User: The target is the pyridoxamine 5'-phosphate oxidase N-terminal domain-containing protein from a Betaproteobacteria bacterium.

Target sequence: MKEPSAARAAELLRRCKVAALGTVHHGAPSVSMVPYAIIEDPLAFVVLVSTLSAHTKEMLEDPNVALMIMEPETGTKPPHTLARVSMQGRAEPISQGDPRFGAARAAYSARFPDMVGLFELGDFTLFAIAPATVRVIAGFAQAASITPASIARSVRHAGQ

Starting binder sequence: MSERKRRLLDGFQSVADILMEALVDEILKAEGEEKEELKRRYRAFVVEVRLYSFVFQSAEDITKEAVEYALRKLAKLLPKEPNVDFRVEE

Predicted complex (target, then binder):
Amino acid sequence: MKEPSAARAAELLRRCKVAALGTVHHGAPSVSMVPYAIIEDPLAFVVLVSTLSAHTKEMLEDPNVALMIMEPETGTKPPHTLARVSMQGRAEPISQGDPRFGAARAAYSARFPDMVGLFELGDFTLFAIAPATVRVIAGFAQAASITPASIARSVRHAGQ
Amino acid sequence: MSERKRRLLDGFQSVADILMEALVDEILKAEGEEKEELKRRYRAFVVEVRLYSFVFQSAEDITKEAVEYALRKLAKLLPKEPNVDFRVEE
């Protein structure tokens, strides 16, 4: 795996705050937008979602998900040059008894201080999305498959 | 379950999500007594969505008119009229 691609992926993941979330609905793909935070050891993408929402019900029925994080499209560069990270992974709820709960809540709250009130509503649940496959497109003609371990190392390094 | 019923259930879900997000946004912006009143409305909203979902899922058949009526009733829990299309596709 190329270290520069993993480093560029990690930088994008740390900088961006929203992802496209792919879920399965009756055997067909569904796509929604979610804000996300990052927790480490192990690496996971944390989302805060209502049990009323379609994507939450879909993740509970089938934990196989995809995430895509892309740099903002501003109209200033060709579409195929936009940096992006695509991944497949599995989603699981993080209950208050989960040893990751404290870290996940803290990471989400730090990234989205205006959304901390959601924890008071009773139907919002944290989910962890653990990556299984990761592909990075860093620009035109720059694509790489990266292991979860490599991206986790790069994310840890970038957070220092 | 028929394709028509499935499409109506999906339509209900889609619009209910929009209404839920609008109400949540109002809660996050509000303070004091207004925020607490909105939280009570949100609690009622959650109960009503769950009840409508159960009723529609359990019924042998459902109508576009029943779904749209339910959505308009849910919208009354918002503090101001939402800018949303309540029509669903069957």
């Amino acid at each position: 795996m190329k270290e520069p691609s993993a480093a560029r992926a990690a930088e994008l993941l740390r900088r961006c705050k929203v992802a496209a979330l792919g879920t399965v609905h009756h055997g067909a793909p569904s796509v929604s937008m979610v804000p996300y935070a990052i927790i480490e050891d192990p690496l996971a993408f944390v989302v805060l979602v209502s049990t009323l929402s379609a994507h939450t019900k879909e993740m509970l029925e089938d934990p196989n998900v995809a995430l895509m994080i892309m740099e903002p499209e501003t109209g200033t560069k060709p579409p195929h040059t936009l940096a992006r990270v695509s991944m497949q992974g599995r989603a699981e709820p993080i209950s208050q008894g989960d040893p990751r709960f404290g870290a996940a809540r803290a990471a989400y709250s730090a990234r989205f201080p205006d959304m901390v009130g959601l924890f008071e509503l009773g139907d919002f649940t944290l989910f962890a999305i653990a990556p299984a496959t990761v592909r990075v497109i860093a620009g035109f003609a720059q694509a790489a498959s990266i292991t979860p371990a490599s991206i986790a190392r790069s994310v840890r390094h970038a957070g220092q | 379950m028929s394709e028509r019923k499935r499409r109506l259930l999906d339509g209900f879900q889609s619009v209910a999500d929009i209404l839920m997000e609008a109400l949540v946004d109002e809660i996050l912006k509000a303070e004091g007594e207004e925020k607490e009143e909105l939280k009570r409305r949100y609690r009622a909203f959650v109960v009503e969505v769950r009840l409508y979902s159960f009723v529609f899922q359990s019924a042998e058949d459902i109508t576009k008119e029943a779904v749209e009526y339910a959505l308009r009733k849910l919208a009354k829990l918002l503090p101001k009229e939402p800018n949303v299309d309540f029509r669903v596709e069957e």

Expert: All structures and outcomes here are model predictions, untested by experiment.

User: Do Q13M and V49L leave the binder's affinity intact?

Expert: No, predicted affinity drops sharply. On the binder's first helix, Gln13 hydrogen-bonds to the target's Lys57 and Leu52 backbone and rests against Ala54. Methionine cannot replace those bonds. Leucine also enlarges Val49, which meets the target's Leu52 from the second helix. The variant has no reliable bound structure, and either mutation could be responsible.

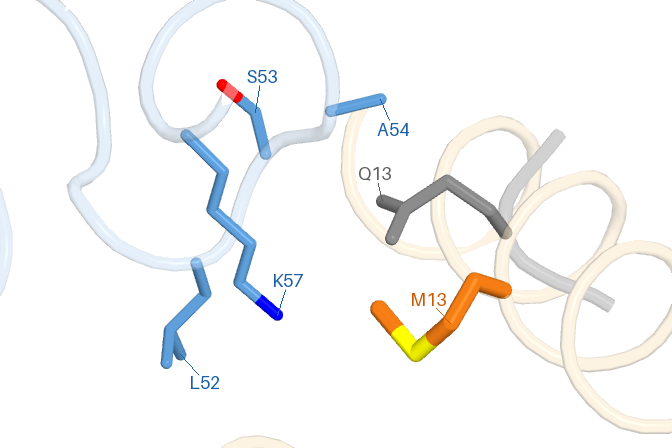
Q13M beside target Leu52, Ser53, Ala54 and Lys57, with the old side chain gray, the new one orange and target residues blue. Throughout, dashed lines are the polar contacts of just the one model drawn; the text goes by what most predictions agree on, which may be fewer bonds.

User: Does the variant with M20R and L77Y show enhanced affinity over the starting design?

Expert: Yes, predicted affinity is enhanced, making this the best design so far. The binder's Met20 simply lies against target Ser50. Arginine keeps that contact, reaches Leu52 and hydrogen-bonds to Ser50 and Ser53, so its long chain and polar tip seem to suit this patch. Binder Arg43 gains a bond to the target's Glu120 backbone, while Gln13 and Asp17 lose their backbone bonds. Position 77, on the third helix, makes no lasting contact either way, so Arg20 is the likelier cause.

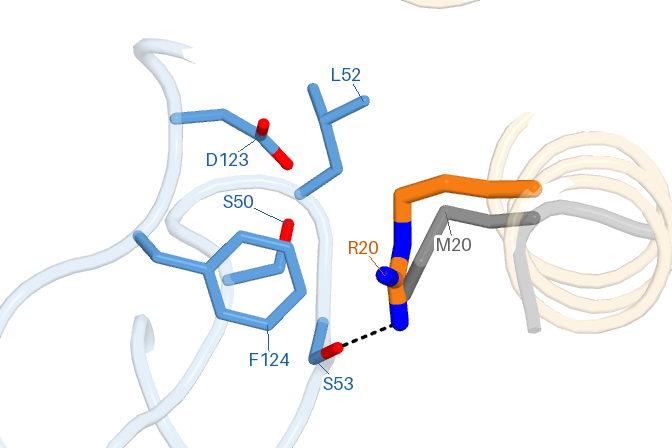
M20R with target Ser50, Leu52, Ser53, Asp123 and Phe124.

User: Is a variant with D17A and V49E worth synthesizing if I want tighter binding?

Expert: No, it is predicted to bind far worse, with no dependable placement on the target. Alanine removes the hydrogen bond from binder Asp17 to target Ser53, and glutamate puts a charge where Val49 meets the target's hydrophobic Leu52. Both could be costly.

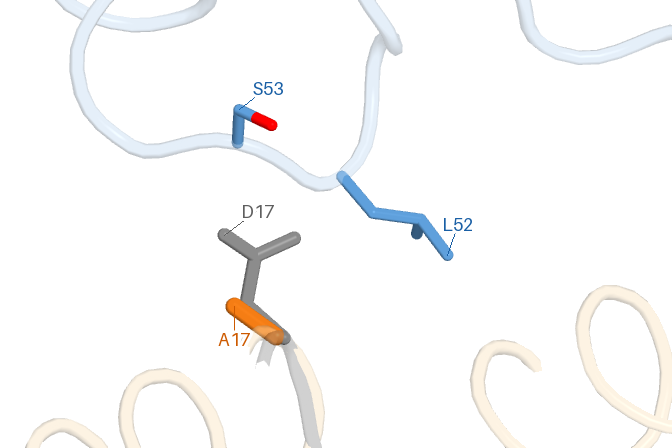
D17A overlaid on the earlier design's pose, near target Leu52 and Ser53.

User: Do Y42W and R50L improve binding to the target?

Expert: No, they give a large predicted regression and no trustworthy complex. On the binder's second helix, Tyr42 lies against target Leu121 and Asp123 and hydrogen-bonds to the latter. Tryptophan is bulkier and lacks the hydroxyl. Leucine, meanwhile, cannot keep the bond from binder Arg50 to target Thr51.

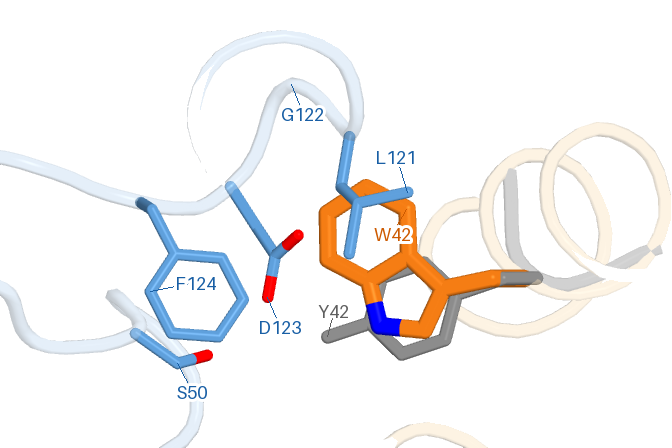
Y42W overlaid on the earlier design's pose, among target Ser50, Leu121, Asp123 and Phe124.

User: Following L28W and R50W, how does the binder compare with the best design so far?

Expert: It is expected to bind much worse. The binder's Leu28, on the first helix, only grazes target Asp114, Met115 and Leu118, and Arg50 bonds to target Thr51. Two large rigid rings may not fit in place of these flexible side chains, though the model offers no credible arrangement to inspect.

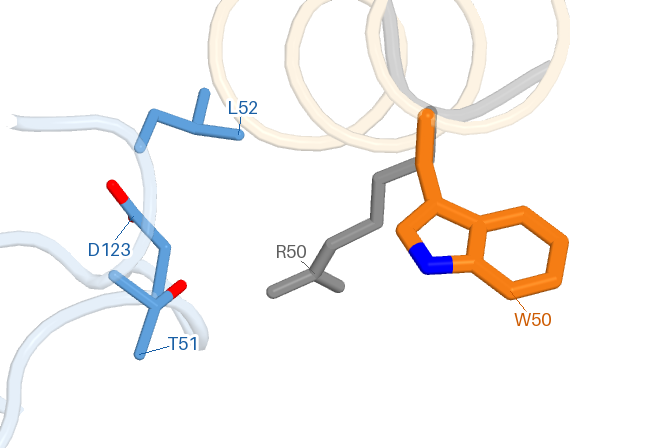
R50W overlaid on the earlier design's pose, near target Thr51, Leu52 and Asp123.

User: How do V46A and F86Y alter the interaction with the target?

Expert: The predicted interaction is enhanced, and this becomes the best design so far. On the binder's second helix, Val46 presses against target Leu52 and Asp123, whereas alanine just brushes Leu52. Position 86, in a loop, has no persistent contact before or after. Binder Arg6 gains contact with target His26 and Asp10 bonds to His25, but Asp17 and Arg20 lose their bonds to the target's serines. The smaller residue may let the helices settle differently, though the contacts do not clearly explain the gain.

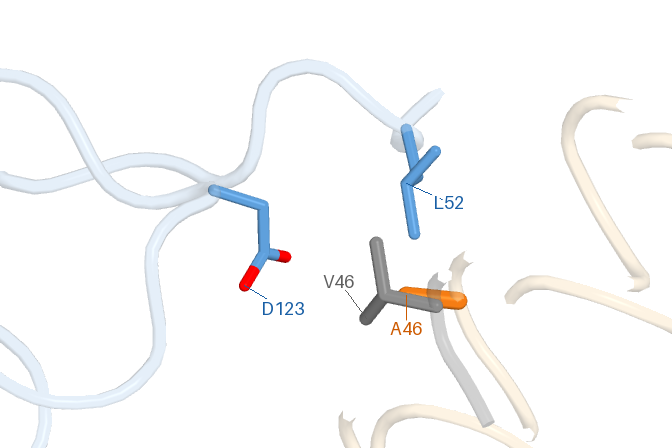
V46A beside target Leu52 and Asp123.

User: Do S14E and D25S leave affinity intact?

Expert: Yes, predicted affinity is about the same. Both positions lie on the binder's first helix, but neither holds a contact with the target before or after, which probably explains why moving a negative charge between them matters little. Neither mutation is kept.

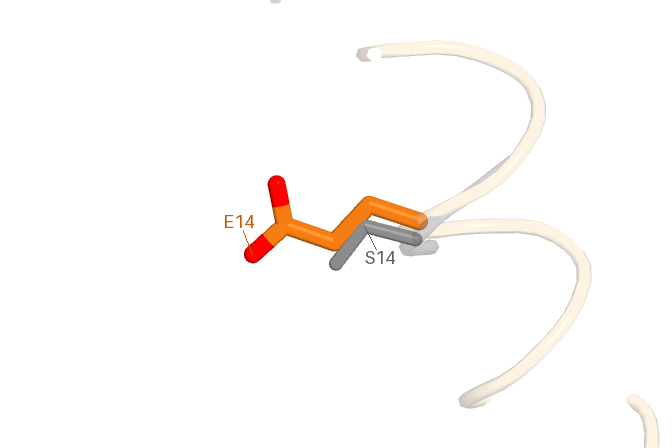
S14E, with no target residue close enough to be drawn.

User: Does the variant with A16Q and E89K show enhanced affinity over the best design so far?

Expert: Yes, computed affinity is enhanced, and both mutations are carried forward. The binder's Ala16 makes no regular contact, but glutamine reaches from the first helix to hydrogen-bond with the target's Leu52 backbone. Binder Arg20 also settles against target Ser53 as Asp17 leaves it, while binder Glu36 comes near the like-charged target Glu120. Loop position 89 stays out of contact. The new bond is the most plausible benefit, although the charge reversal is not tested separately.

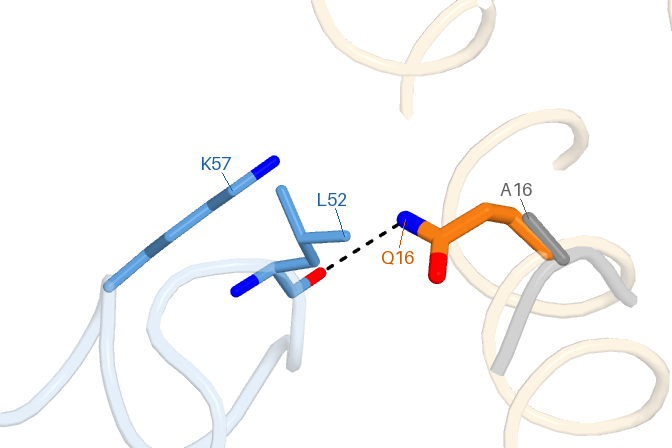
A16Q with target Leu52 and Lys57.

User: Is a variant with D10E and R50H worth synthesizing for tighter binding?

Expert: No, it is predicted to bind worse. The binder's Asp10 hydrogen-bonds to target His25, while the longer glutamate hardly meets it, suggesting that reach matters as well as charge. Binder Arg50 now lies against target Leu52, and histidine preserves that contact. The lost bond is the visible defect, but histidine may contribute too.

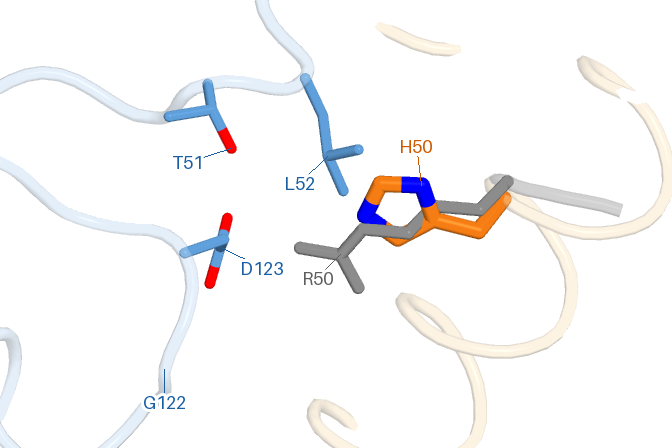
R50H near target Thr51, Leu52, Gly122 and Asp123.

User: Do K39I and Y42M represent an improvement in binding?

Expert: No, the prediction is a severe regression, without a convincing bound structure. On the binder's second helix, Lys39 forms a salt bridge with target Glu120, and Tyr42 hydrogen-bonds to Asp123. Both also touch target Leu121. The hydrophobic replacements might still cover that leucine, but would leave both acidic residues without these partners.

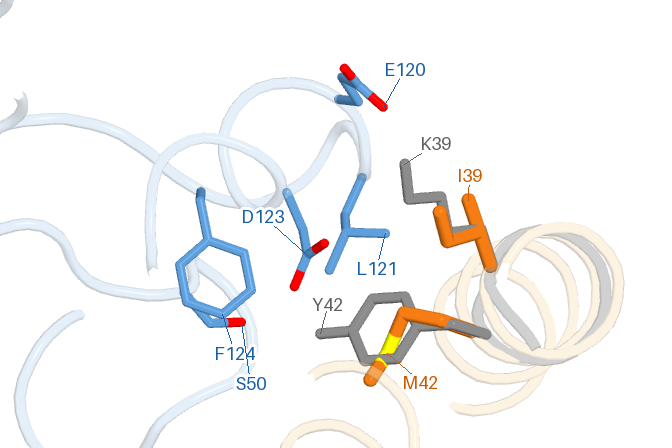
Y42M and K39I overlaid on the earlier design's pose, near target Glu120, Leu121, Asp123 and Phe124.

User: Following R20E and R50Q, how does the binder compare with the best design so far?

Expert: It is predicted to bind far worse, and its position on the target becomes uncertain. Binder Arg20 spans target Ser50, Leu52 and Ser53, and binder Arg50 also leans on Leu52. Both replacements are shorter, and together they remove two positive charges and add a negative one near target Asp123. Lost packing and repulsion are both plausible causes.

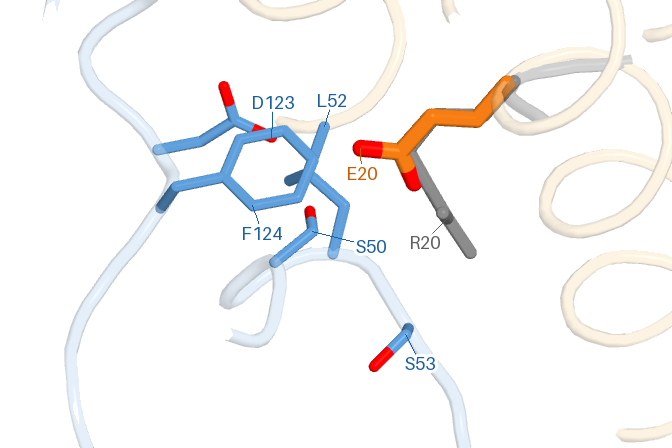
R20E overlaid on the earlier design's pose, among target Ser50, Leu52, Ser53 and Asp123.

User: How do D17W and R50S alter the interaction?

Expert: The modelled interaction is greatly diminished, leaving no reliable complex. In the best design so far, binder Asp17 accepts a hydrogen bond from the target's Ala54 backbone. Tryptophan cannot do that and may crowd the site. Serine is probably too short to replace binder Arg50 against target Leu52.

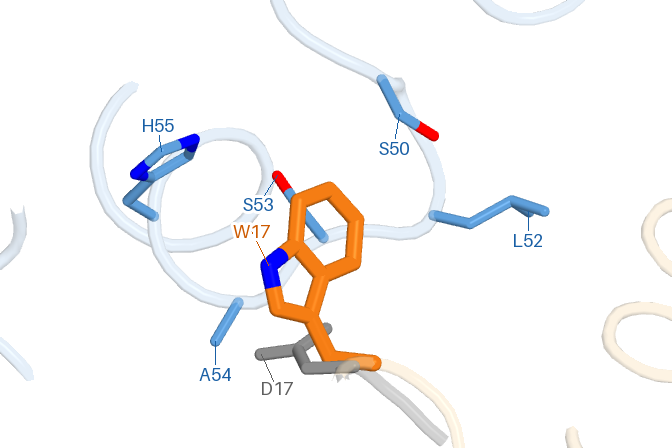
D17W overlaid on the earlier design's pose, near target Leu52, Ser53, Ala54 and His55.

User: Do D17N and R20V leave affinity intact?

Expert: No, predicted affinity falls steeply. Asparagine keeps binder Asp17's bond to the target's Ala54 backbone, though without the charge. Valine at binder position 20 touches only target Leu52, giving up Ser50 and Ser53, and binder Asp10 loses its bond to target His25. The shortened reach at 20 looks the likelier problem.

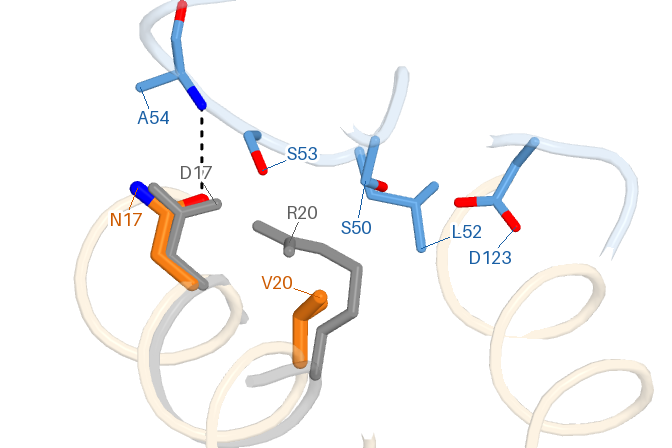
R20V and D17N with target Ser50, Leu52, Ser53 and Ala54.

User: Does the variant with L28M and R50M show enhanced affinity over the best design so far?

Expert: No, predicted affinity is greatly diminished, with no settled binding arrangement. Binder Leu28 rests on target Leu118, and Arg50 on target Leu52. Methionine could in principle serve at either, so these contacts do not explain the drop. Arginine's charge, near target Asp123, may matter.

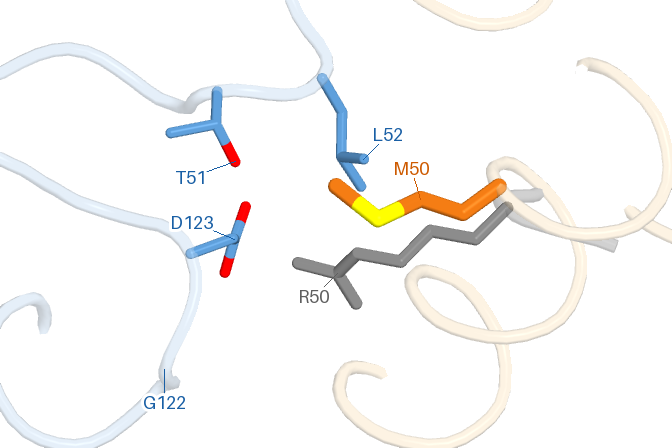
R50M overlaid on the earlier design's pose, near target Thr51, Leu52 and Asp123.

User: Is a variant with R20V and A46V worth synthesizing for tighter binding?

Expert: No, it is expected to bind far worse. Restoring the binder's Val46 recovers packing against target Leu52 and Asp123, but Val20 again reaches only Leu52, and binder Arg50 loses its contact with that leucine. Both Val20 variants fare badly, which points toward Arg20 mattering, though each carries a second mutation.

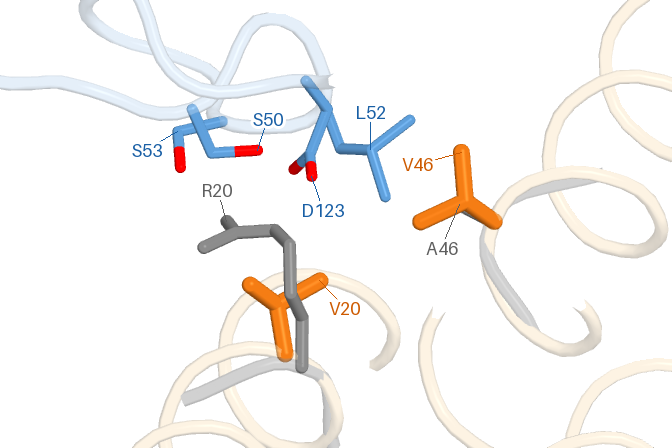
R20V and A46V with target Ser50, Leu52, Ser53 and Asp123.

User: Which design is best overall, and what does this target want from a binder?

Expert: The best carries A16Q, M20R, V46A, L77Y, F86Y and E89K. It has a confidently modelled interface and is predicted to bind far better than the start.

Final binder sequence: MSERKRRLLDGFQSVQDILREALVDEILKAEGEEKEELKRRYRAFAVEVRLYSFVFQSAEDITKEAVEYALRKLAKYLPKEPNVDYRVKE

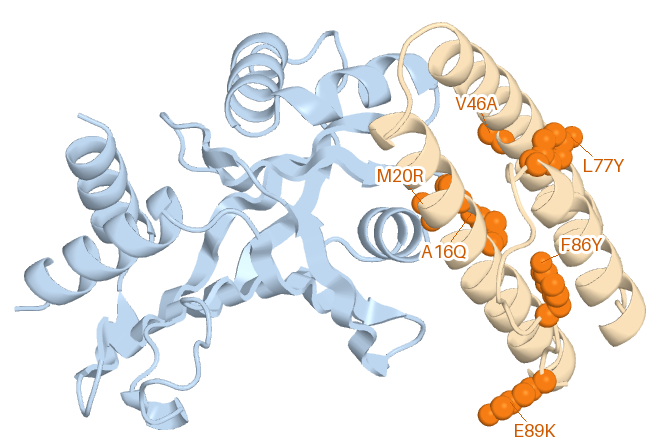
The whole final complex, with the target pale blue, the binder pale orange and side chains that differ from the start as orange spheres.

The predictions favor surrounding the target's Leu52 with both hydrogen bonds and packing. The binder's Gln13 and Gln16 bond to its backbone, while Arg20, Val49 and Arg50 lie against it, with a small alanine nearby at 46. Binder Asp17 accepts a bond from the target's Ala54 backbone, and a short aspartate at 10 suits target His25.

On the target's other patch, the predictions favor hydrophobic binder residues at 24, 27 and 28, against Phe124, Leu121 and Leu118 respectively. The acidic neighbors take polar partners: binder Lys39 and Arg43 for target Glu120, and binder Tyr42 for target Asp123.

Since mutations come in pairs, individual effects remain inferences. Still, the predictions argue against shortening Arg20, replacing Arg50, adding tryptophan at the interface positions tried, or trading hydrogen-bonding side chains at 13, 17, 39 and 42 for hydrophobic ones.